The target is ribonuclease H from Candidatus Nomurabacteria: MNKTLEIYTDGSSLGNPGPGGWGVVIINNEELIINNEKPNTKNQTPKTNIVELGGGDKNTTNNRMELQAVIEALKYINKNYKENEVTINADSAYVLGGVTTWIHGWEKNGWKTANKKPVLNQELWKELISLVREFKGKINWQKVKGHSGHIYNDKADEIATKYASNQKGN

The starting design is an 81-residue minibinder: QRPGEEAEVERHRRFLEEQEAEAARYANDPSPRGRRERADLREVLPNTIDALEFAKRENPGLAAQYQVLIDRAERALRLVQ

Modelled complex:
Amino acid sequence: MNKTLEIYTDGSSLGNPGPGGWGVVIINNEELIINNEKPNTKNQTPKTNIVELGGGDKNTTNNRMELQAVIEALKYINKNYKENEVTINADSAYVLGGVTTWIHGWEKNGWKTANKKPVLNQELWKELISLVREFKGKINWQKVKGHSGHIYNDKADEIATKYASNQKGN
Amino acid sequence: QRPGEEAEVERHRRFLEEQEAEAARYANDPSPRGRRERADLREVLPNTIDALEFAKRENPGLAAQYQVLIDRAERALRLVQ
């Protein structure tokens, strides 16, 4: 059974470094609707399942929180939705650059830059790629423009911002 | 040069074009969003340059093409400094 998951991730920080947060929204678009049968409308449960995840960090950067959001999304789907096709929608050129372009060279060069310096945030990058490779399904990476009015992207941003603000006050 | 190697140059070029467009768009934007977008690009473009440098070293027959992309990426980085 192919289940299509749409995932929206966002990270936020109040400084670089500073308090930060990450947010994830996972939408399970169940497509199996029995033909010629309609749910009982009086007690109808929504057909779309939505999972919201989030967390905070007292001293972090925006790019670390963008990575963390994707890492947490991947942890969740590896545990709960093995062998699904998923689309990860992110508004992060940093995340998308890494997963589509930069990691290939980093791995071949022992996680060093061309100037022989350690790759920044490599511990998070290594965790991310390990989770990608663990996932038995298919991952599609999609760029989404932030603050574009997409309801679920806005929700992921709201979650990340809430957790970032909680770290500042707490 | 193998056809996959030339396709790889094109993949790098397309990704850089996105960063160049964003750099040009926000280079002179004084708003909080403009400042944030420039700050993000200051973290992204050095990684892009690094990846292009690596690709250049791995593909000497295409080094001139990669050098053009490196020069473009460095120009985009200067726009957002």

Every verdict on binding is a prediction from a modelled interface, so structures and outcomes alike are computed, not measured.

Consider the binder mutant His12Tyr + Val44Ser. Does it raise, lower or preserve predicted binding?

Result: It lowers it, so the starting design remains the parent sequence. Val44, on the binder's second helix, nestles against the target's Ala93, Tyr94 and Trp102, while serine keeps only Trp102. On the first helix, Tyr12 meets target Thr101 more fully than histidine does. Losing nonpolar packing at position 44 is the likelier culprit, though the salt bridge from binder Glu58 to target Lys108 also disappears.

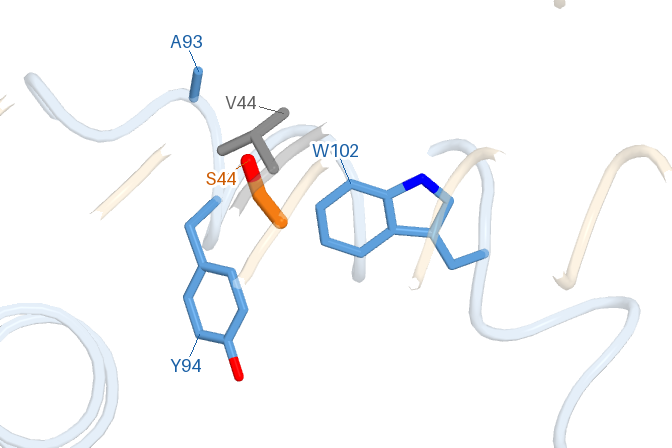
Val44Ser beside target Ala93, Tyr94 and Trp102, with the old side chain in gray, the new one in orange and target residues in blue. In every panel, a dashed line is a polar contact in that particular model; the text follows the consensus of the predictions, so the two can differ.

Going by the predictions, can I order Asn47Tyr + Asp50Ile without worrying about losing binding?

Result: No, predicted binding drops sharply. In the parent's second helix, Asn47 rests against target Trp102 and Trp106, while Asp50 touches the target loop at Thr113 and Ala114 and hydrogen-bonds to the Ala114 backbone. The mutant cannot be placed reliably, so its contacts are unknown. Isoleucine's side chain cannot form that bond, and tyrosine may crowd the tryptophans.

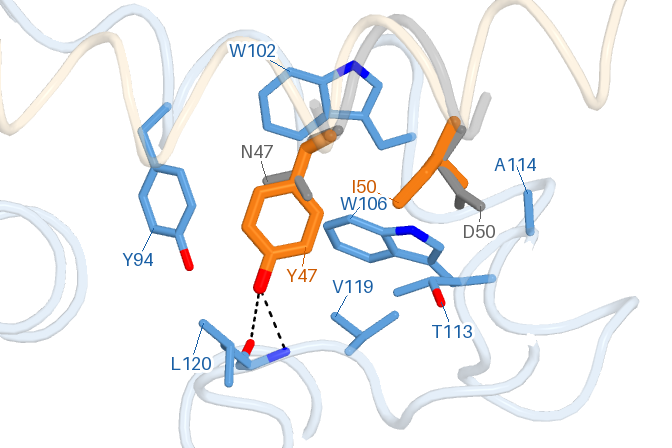
Asn47Tyr + Asp50Ile with target Trp102, Trp106, Thr113 and Ala114.

Can Asn47Met + Phe54Met out-bind the parent sequence in the model?

Result: Yes, it can, and it becomes the parent sequence. Met47 keeps both target tryptophans and adds Tyr94. Farther along the second helix, position 54 trades target Gly105 and Lys108 for Asn109 and Ala114. The whole binder shifts, taking its Arg25 away from the like-charged target Lys145 and breaking its Glu58 salt bridge. Flexible nonpolar side chains may fit this surface well, but neither mutation can claim the gain alone.

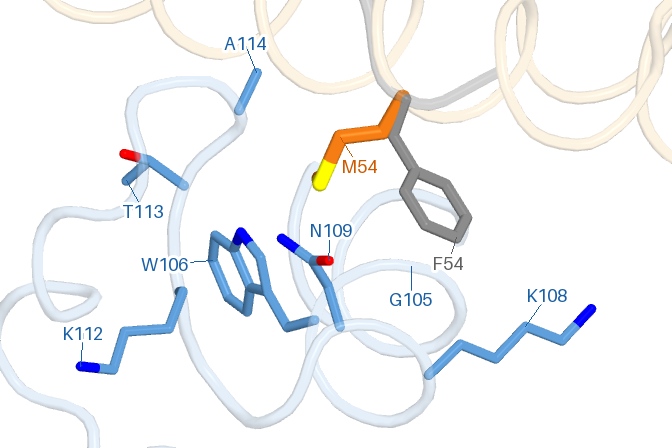
Phe54Met with target Gly105, Lys108, Asn109 and Ala114.

True or false: relative to the parent sequence, Glu8Arg + Ala51Ser would favor predicted binding.

Result: True, and both mutations carry forward. Glu8, on the binder's first helix, has no lasting partner, whereas arginine lies against target His104 and hydrogen-bonds to it, despite the positive target Lys108 nearby. Binder Ser51 touches target Trp102 just as alanine does, and binder Glu58 regains its salt bridge. The added contacts plausibly outweigh the repulsion.

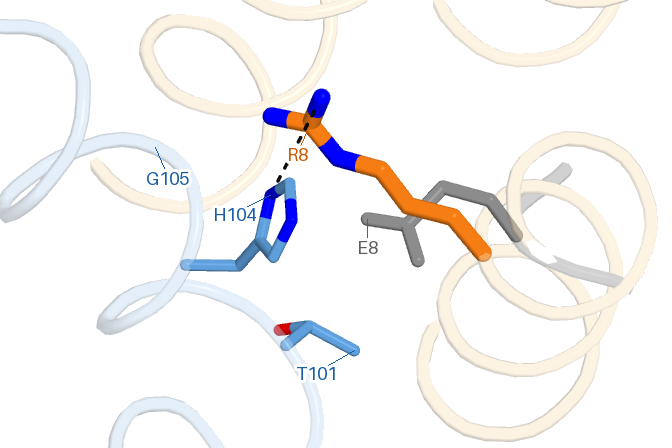
Glu8Arg with target Thr101, His104 and Gly105.

Is Glu37Asp + Ser51Met a gain, a loss or neutral for predicted binding?

Result: A large loss. On the second helix, Met51 reaches target Trp106 as well as Trp102, and the binder shifts, lifting its Met54 off target Gly105. Binder Glu37 only grazes target Lys143, while Asp37 sits near the negative target Asp91. Crowding or repulsion could be responsible, and a new salt bridge from binder Arg33 to that aspartate does not rescue the mutant.

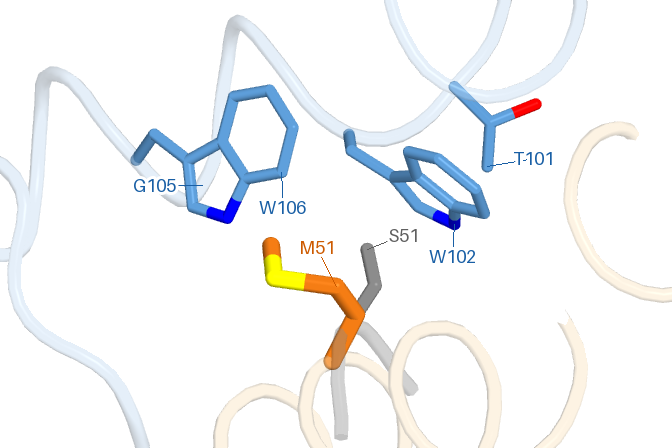
Ser51Met with target Thr101, Trp102, Gly105 and Trp106.

Consider Thr48Arg + Glu58Trp. Does modelled binding rise, fall or hold?

Result: It falls. Binder Thr48 hydrogen-bonds to target Trp102, and the longer arginine bonds to Thr101 instead. Binder Trp58 lies against target Lys108 and Asn109 but has no charge for a salt bridge. Binder Phe15 also leaves target Gly97 and Trp102 for Thr100. Both mutations give up a specific polar interaction, so either may contribute.

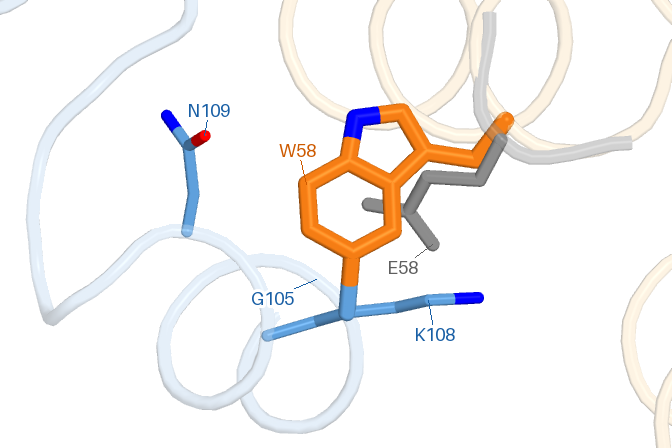
Glu58Trp with target Gly105, Lys108 and Asn109.

Can I order Pro46Arg + Met47Asn and expect to keep binding?

Result: Yes, binding is predicted to improve, and this is the new parent sequence. The contacts do not readily explain why. Binder position 46 has no steady target partner either way, and the restored Asn47 keeps only target Trp102, although binder Val44 picks up target Tyr94. Proline lacks the backbone NH that a helix uses for hydrogen bonding, so replacing it may steady the second helix.

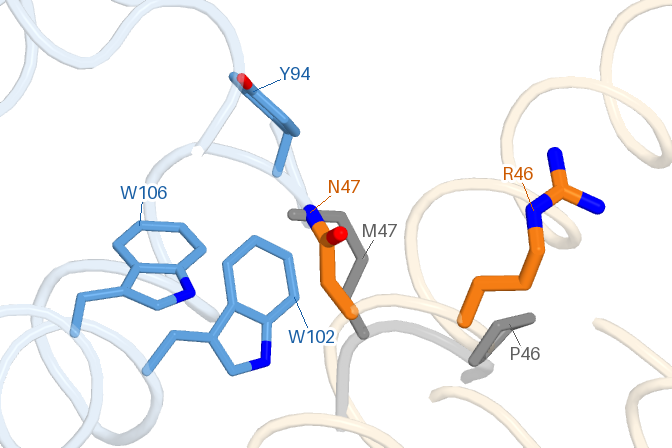
Pro46Arg + Met47Asn with target Tyr94, Trp102 and Trp106.

Is Phe15Ile + Arg57Lys predicted to out-bind the parent sequence?

Result: No, it roughly ties, and the parent stays. Phe15, on the binder's first helix, covers target Ala93, Gly97 and Trp102, whereas isoleucine touches Leu96. Lysine at binder position 57 gives up arginine's contact with target Ala114. New polar links may compensate: binder Glu22, Arg33 and Asp40 pair with target Lys143, His147 and Asn62, respectively.

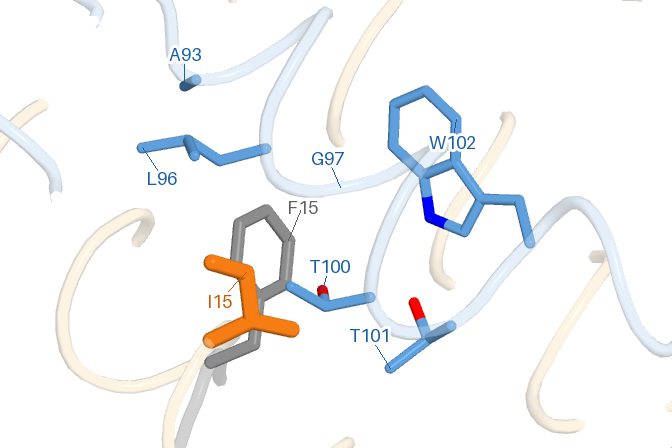
Phe15Ile with target Ala93, Leu96, Gly97 and Trp102.

True or false: Asn47Gly + Asp50Trp would improve on the parent's predicted binding.

Result: False; the prediction is far worse. No trustworthy arrangement of the complex emerges, so any explanation is tentative. Glycine removes the side chain that meets target Trp102 and tends to loosen helices, while tryptophan puts a bulky ring where aspartate bonds to the backbone of target Ala114.

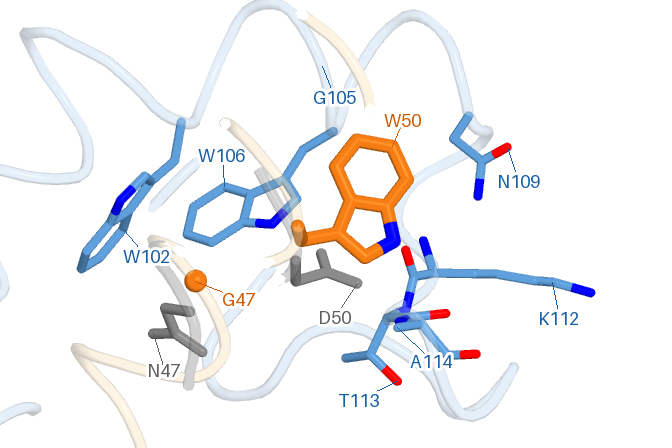
Asn47Gly + Asp50Trp with target Trp102, Trp106, Thr113 and Ala114.

Which label fits the predicted binding of Arg8Lys + Glu58Arg: gain, loss or neutral?

Result: Loss. Binder Lys8 lacks arginine's contact with target His104 and sits near target Lys108. Binder Arg58 still touches that same lysine, but a like-charge pairing replaces the salt bridge. Gathering positive charges here probably costs more than a new hydrogen bond from binder Asp50 to target Trp106 returns.

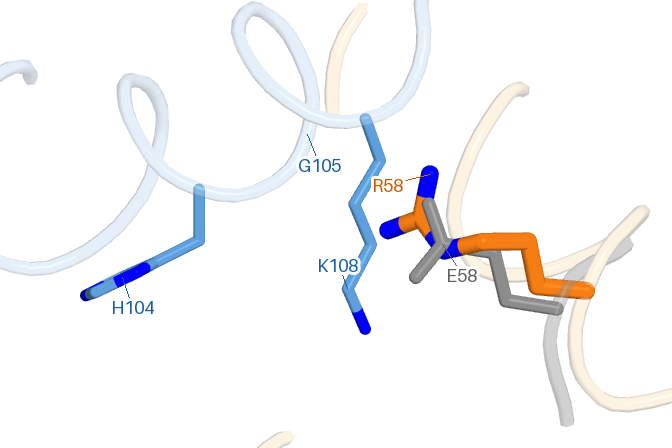
Glu58Arg with target His104, Gly105 and Lys108.

Consider Glu43Leu + Thr48Phe. Does it raise, lower or preserve computed binding?

Result: It lowers it a great deal. Glu43, on the binder's second helix, hydrogen-bonds to target Asn63 and leans on Tyr94, while leucine merely brushes Asn63. Binder Phe48 still meets target Trp102, but without threonine's hydrogen bond. This suggests that greasier side chains are poor substitutes for well-placed polar ones, though the two effects cannot be separated.

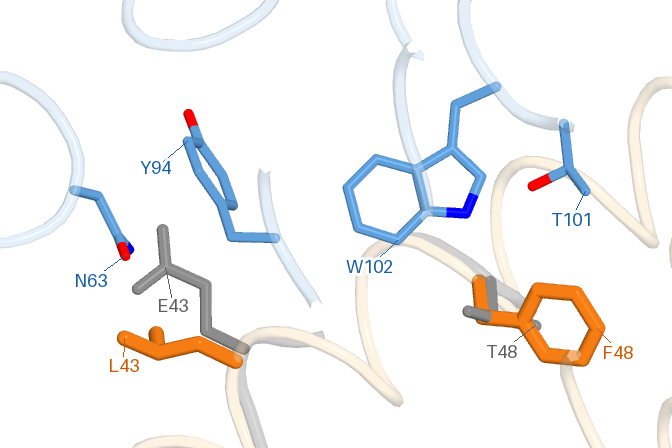
Glu43Leu + Thr48Phe with target Asn63, Tyr94 and Trp102.

Do the predictions say I can order His12Ile + Glu58Pro without sacrificing binding?

Result: No, binding is expected to drop. Binder Ile12 touches target Thr101 as histidine does, but Pro58 loses both the packing and the salt bridge with target Lys108. Proline may also distort the second helix, which could explain why binder Asp50 no longer sits snugly against target Ala114.

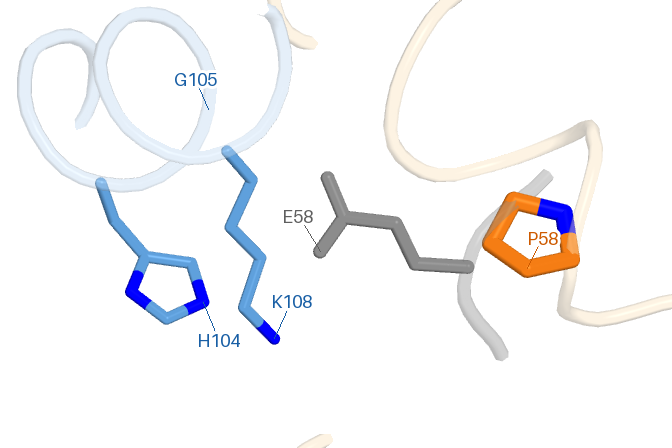
Glu58Pro with target His104, Gly105 and Lys108.

Can Asp50Trp + Met54Leu beat the parent sequence on predicted binding?

Result: No, it falls short. Binder Trp50 spreads over target Gly105, Trp106, Asn109 and Ala114 but forfeits aspartate's hydrogen bond to the loop backbone. Binder Leu54 keeps target Gly105 and loses methionine's reach to Asn109 and Ala114. The broad ring apparently cannot repay what the two mutations remove.

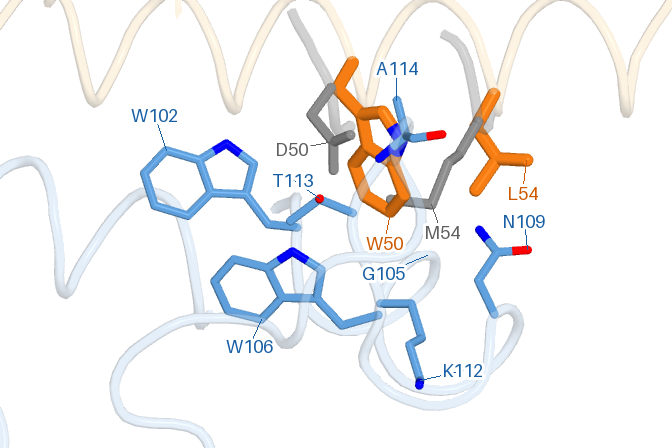
Asp50Trp + Met54Leu with target Gly105, Trp106, Asn109 and Ala114.

True or false: Phe15Ala + Glu58Gly would favor modelled binding relative to the parent sequence.

Result: False; it is predicted to disfavor it. Alanine abandons the target patch of Ala93, Gly97 and Trp102 and only skims Thr101. Glycine has no side chain to offer target Lys108. Binder Arg33 gains a contact with target His147, which seems too little to replace a nonpolar anchor and a salt bridge.

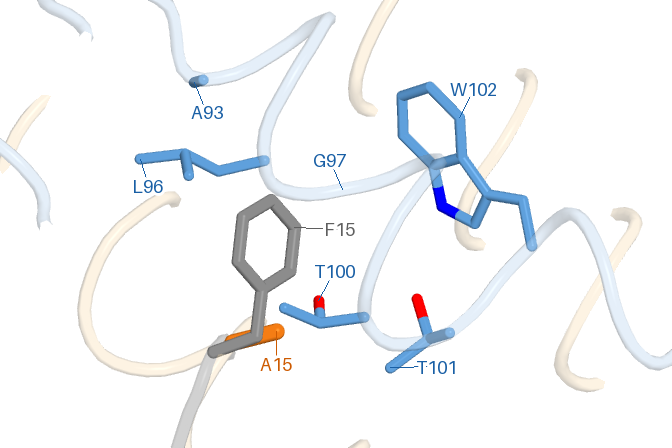
Phe15Ala with target Ala93, Gly97, Thr101 and Trp102.

Gain, loss or neutral: what is the binding prediction for Thr48Ser + Arg57Gln?

Result: Neutral, so the parent is kept. Serine retains the hydroxyl group and its hydrogen bond to target Trp102, unlike the arginine and phenylalanine tried there. That suggests the hydroxyl matters more than threonine's methyl group. Binder Gln57 lets go of target Ala114, and as with Lys57, the contact appears dispensable.

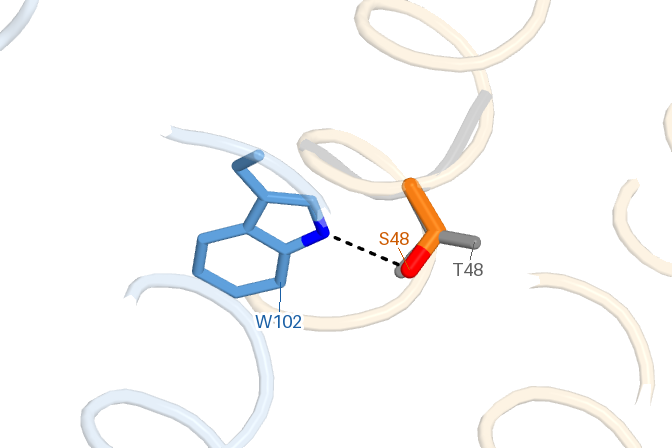
Thr48Ser with target Trp102.

Consider Val44Asp + Asn47Phe. Does predicted binding go up, go down or stay level?

Result: It goes down steeply. Binder Asp44 keeps target Trp102 but loses Ala93 and Tyr94, echoing serine there, and a charge is probably costly on this nonpolar patch. Binder Phe47 adds target Tyr94 and Trp106 to its Trp102 contact. Meanwhile, binder Glu43 and Asp50 lose their hydrogen bonds to target Asn63 and Ala114, suggesting a disturbed fit along the helix.

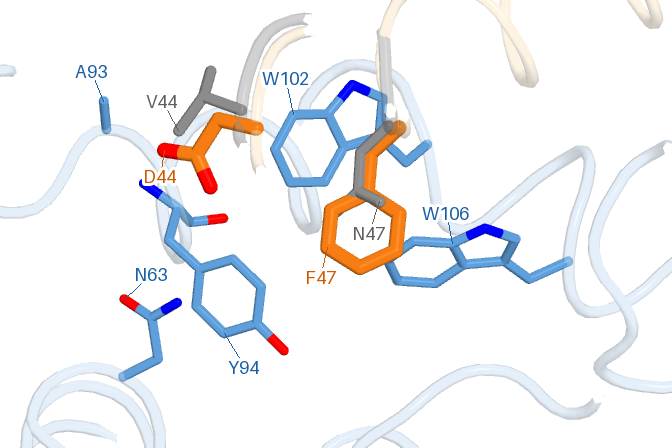
Val44Asp + Asn47Phe with target Asn63, Ala93, Tyr94, Trp102 and Trp106.

The best design overall carries Glu8Arg + Pro46Arg + Ala51Ser + Phe54Met and is predicted to bind far better than the start. Its sequence is: QRPGEEARVERHRRFLEEQEAEAARYANDPSPRGRRERADLREVLRNTIDSLEMAKRENPGLAAQYQVLIDRAERALRLVQ

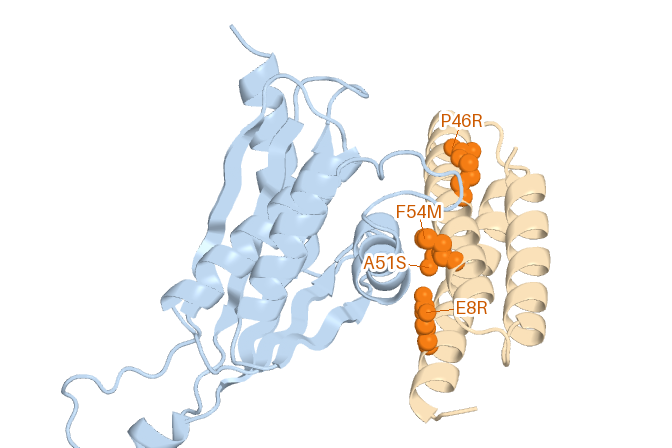
The whole final complex, with the target in pale blue, the binder in pale orange and side chains that differ from the start as orange spheres.

So what does this target want? The predictions favor nonpolar packing around its Trp102, framed by specific polar contacts. Binder Val44 and Phe15 cover that tryptophan and the target's Ala93, Tyr94 and Gly97, with compact Asn47 and Ser51 alongside. Isoleucine at binder position 15 and methionine at 47 appear tolerable in the pairs tried.

Among polar groups, the models favor a small hydroxyl side chain at binder position 48 for target Trp102, glutamate at 43 for target Asn63, aspartate at 50 for the target's Ala114 backbone, and glutamate at 58 for target Lys108. The best design also sets its Arg8 against target His104 and its flexible Met54 across target Gly105, Asn109 and Ala114, and it drops the proline at 46. Binder position 57 seems forgiving.

Because the mutations come in pairs, blame for any one is an inference. Still, the predictions argue against polar or charged residues at binder position 44, aromatic rings or glycine at 47, bulk at 48 or 51, alanine at 15, nonpolar replacements at 43 or 50, and giving up the negative charge at 58.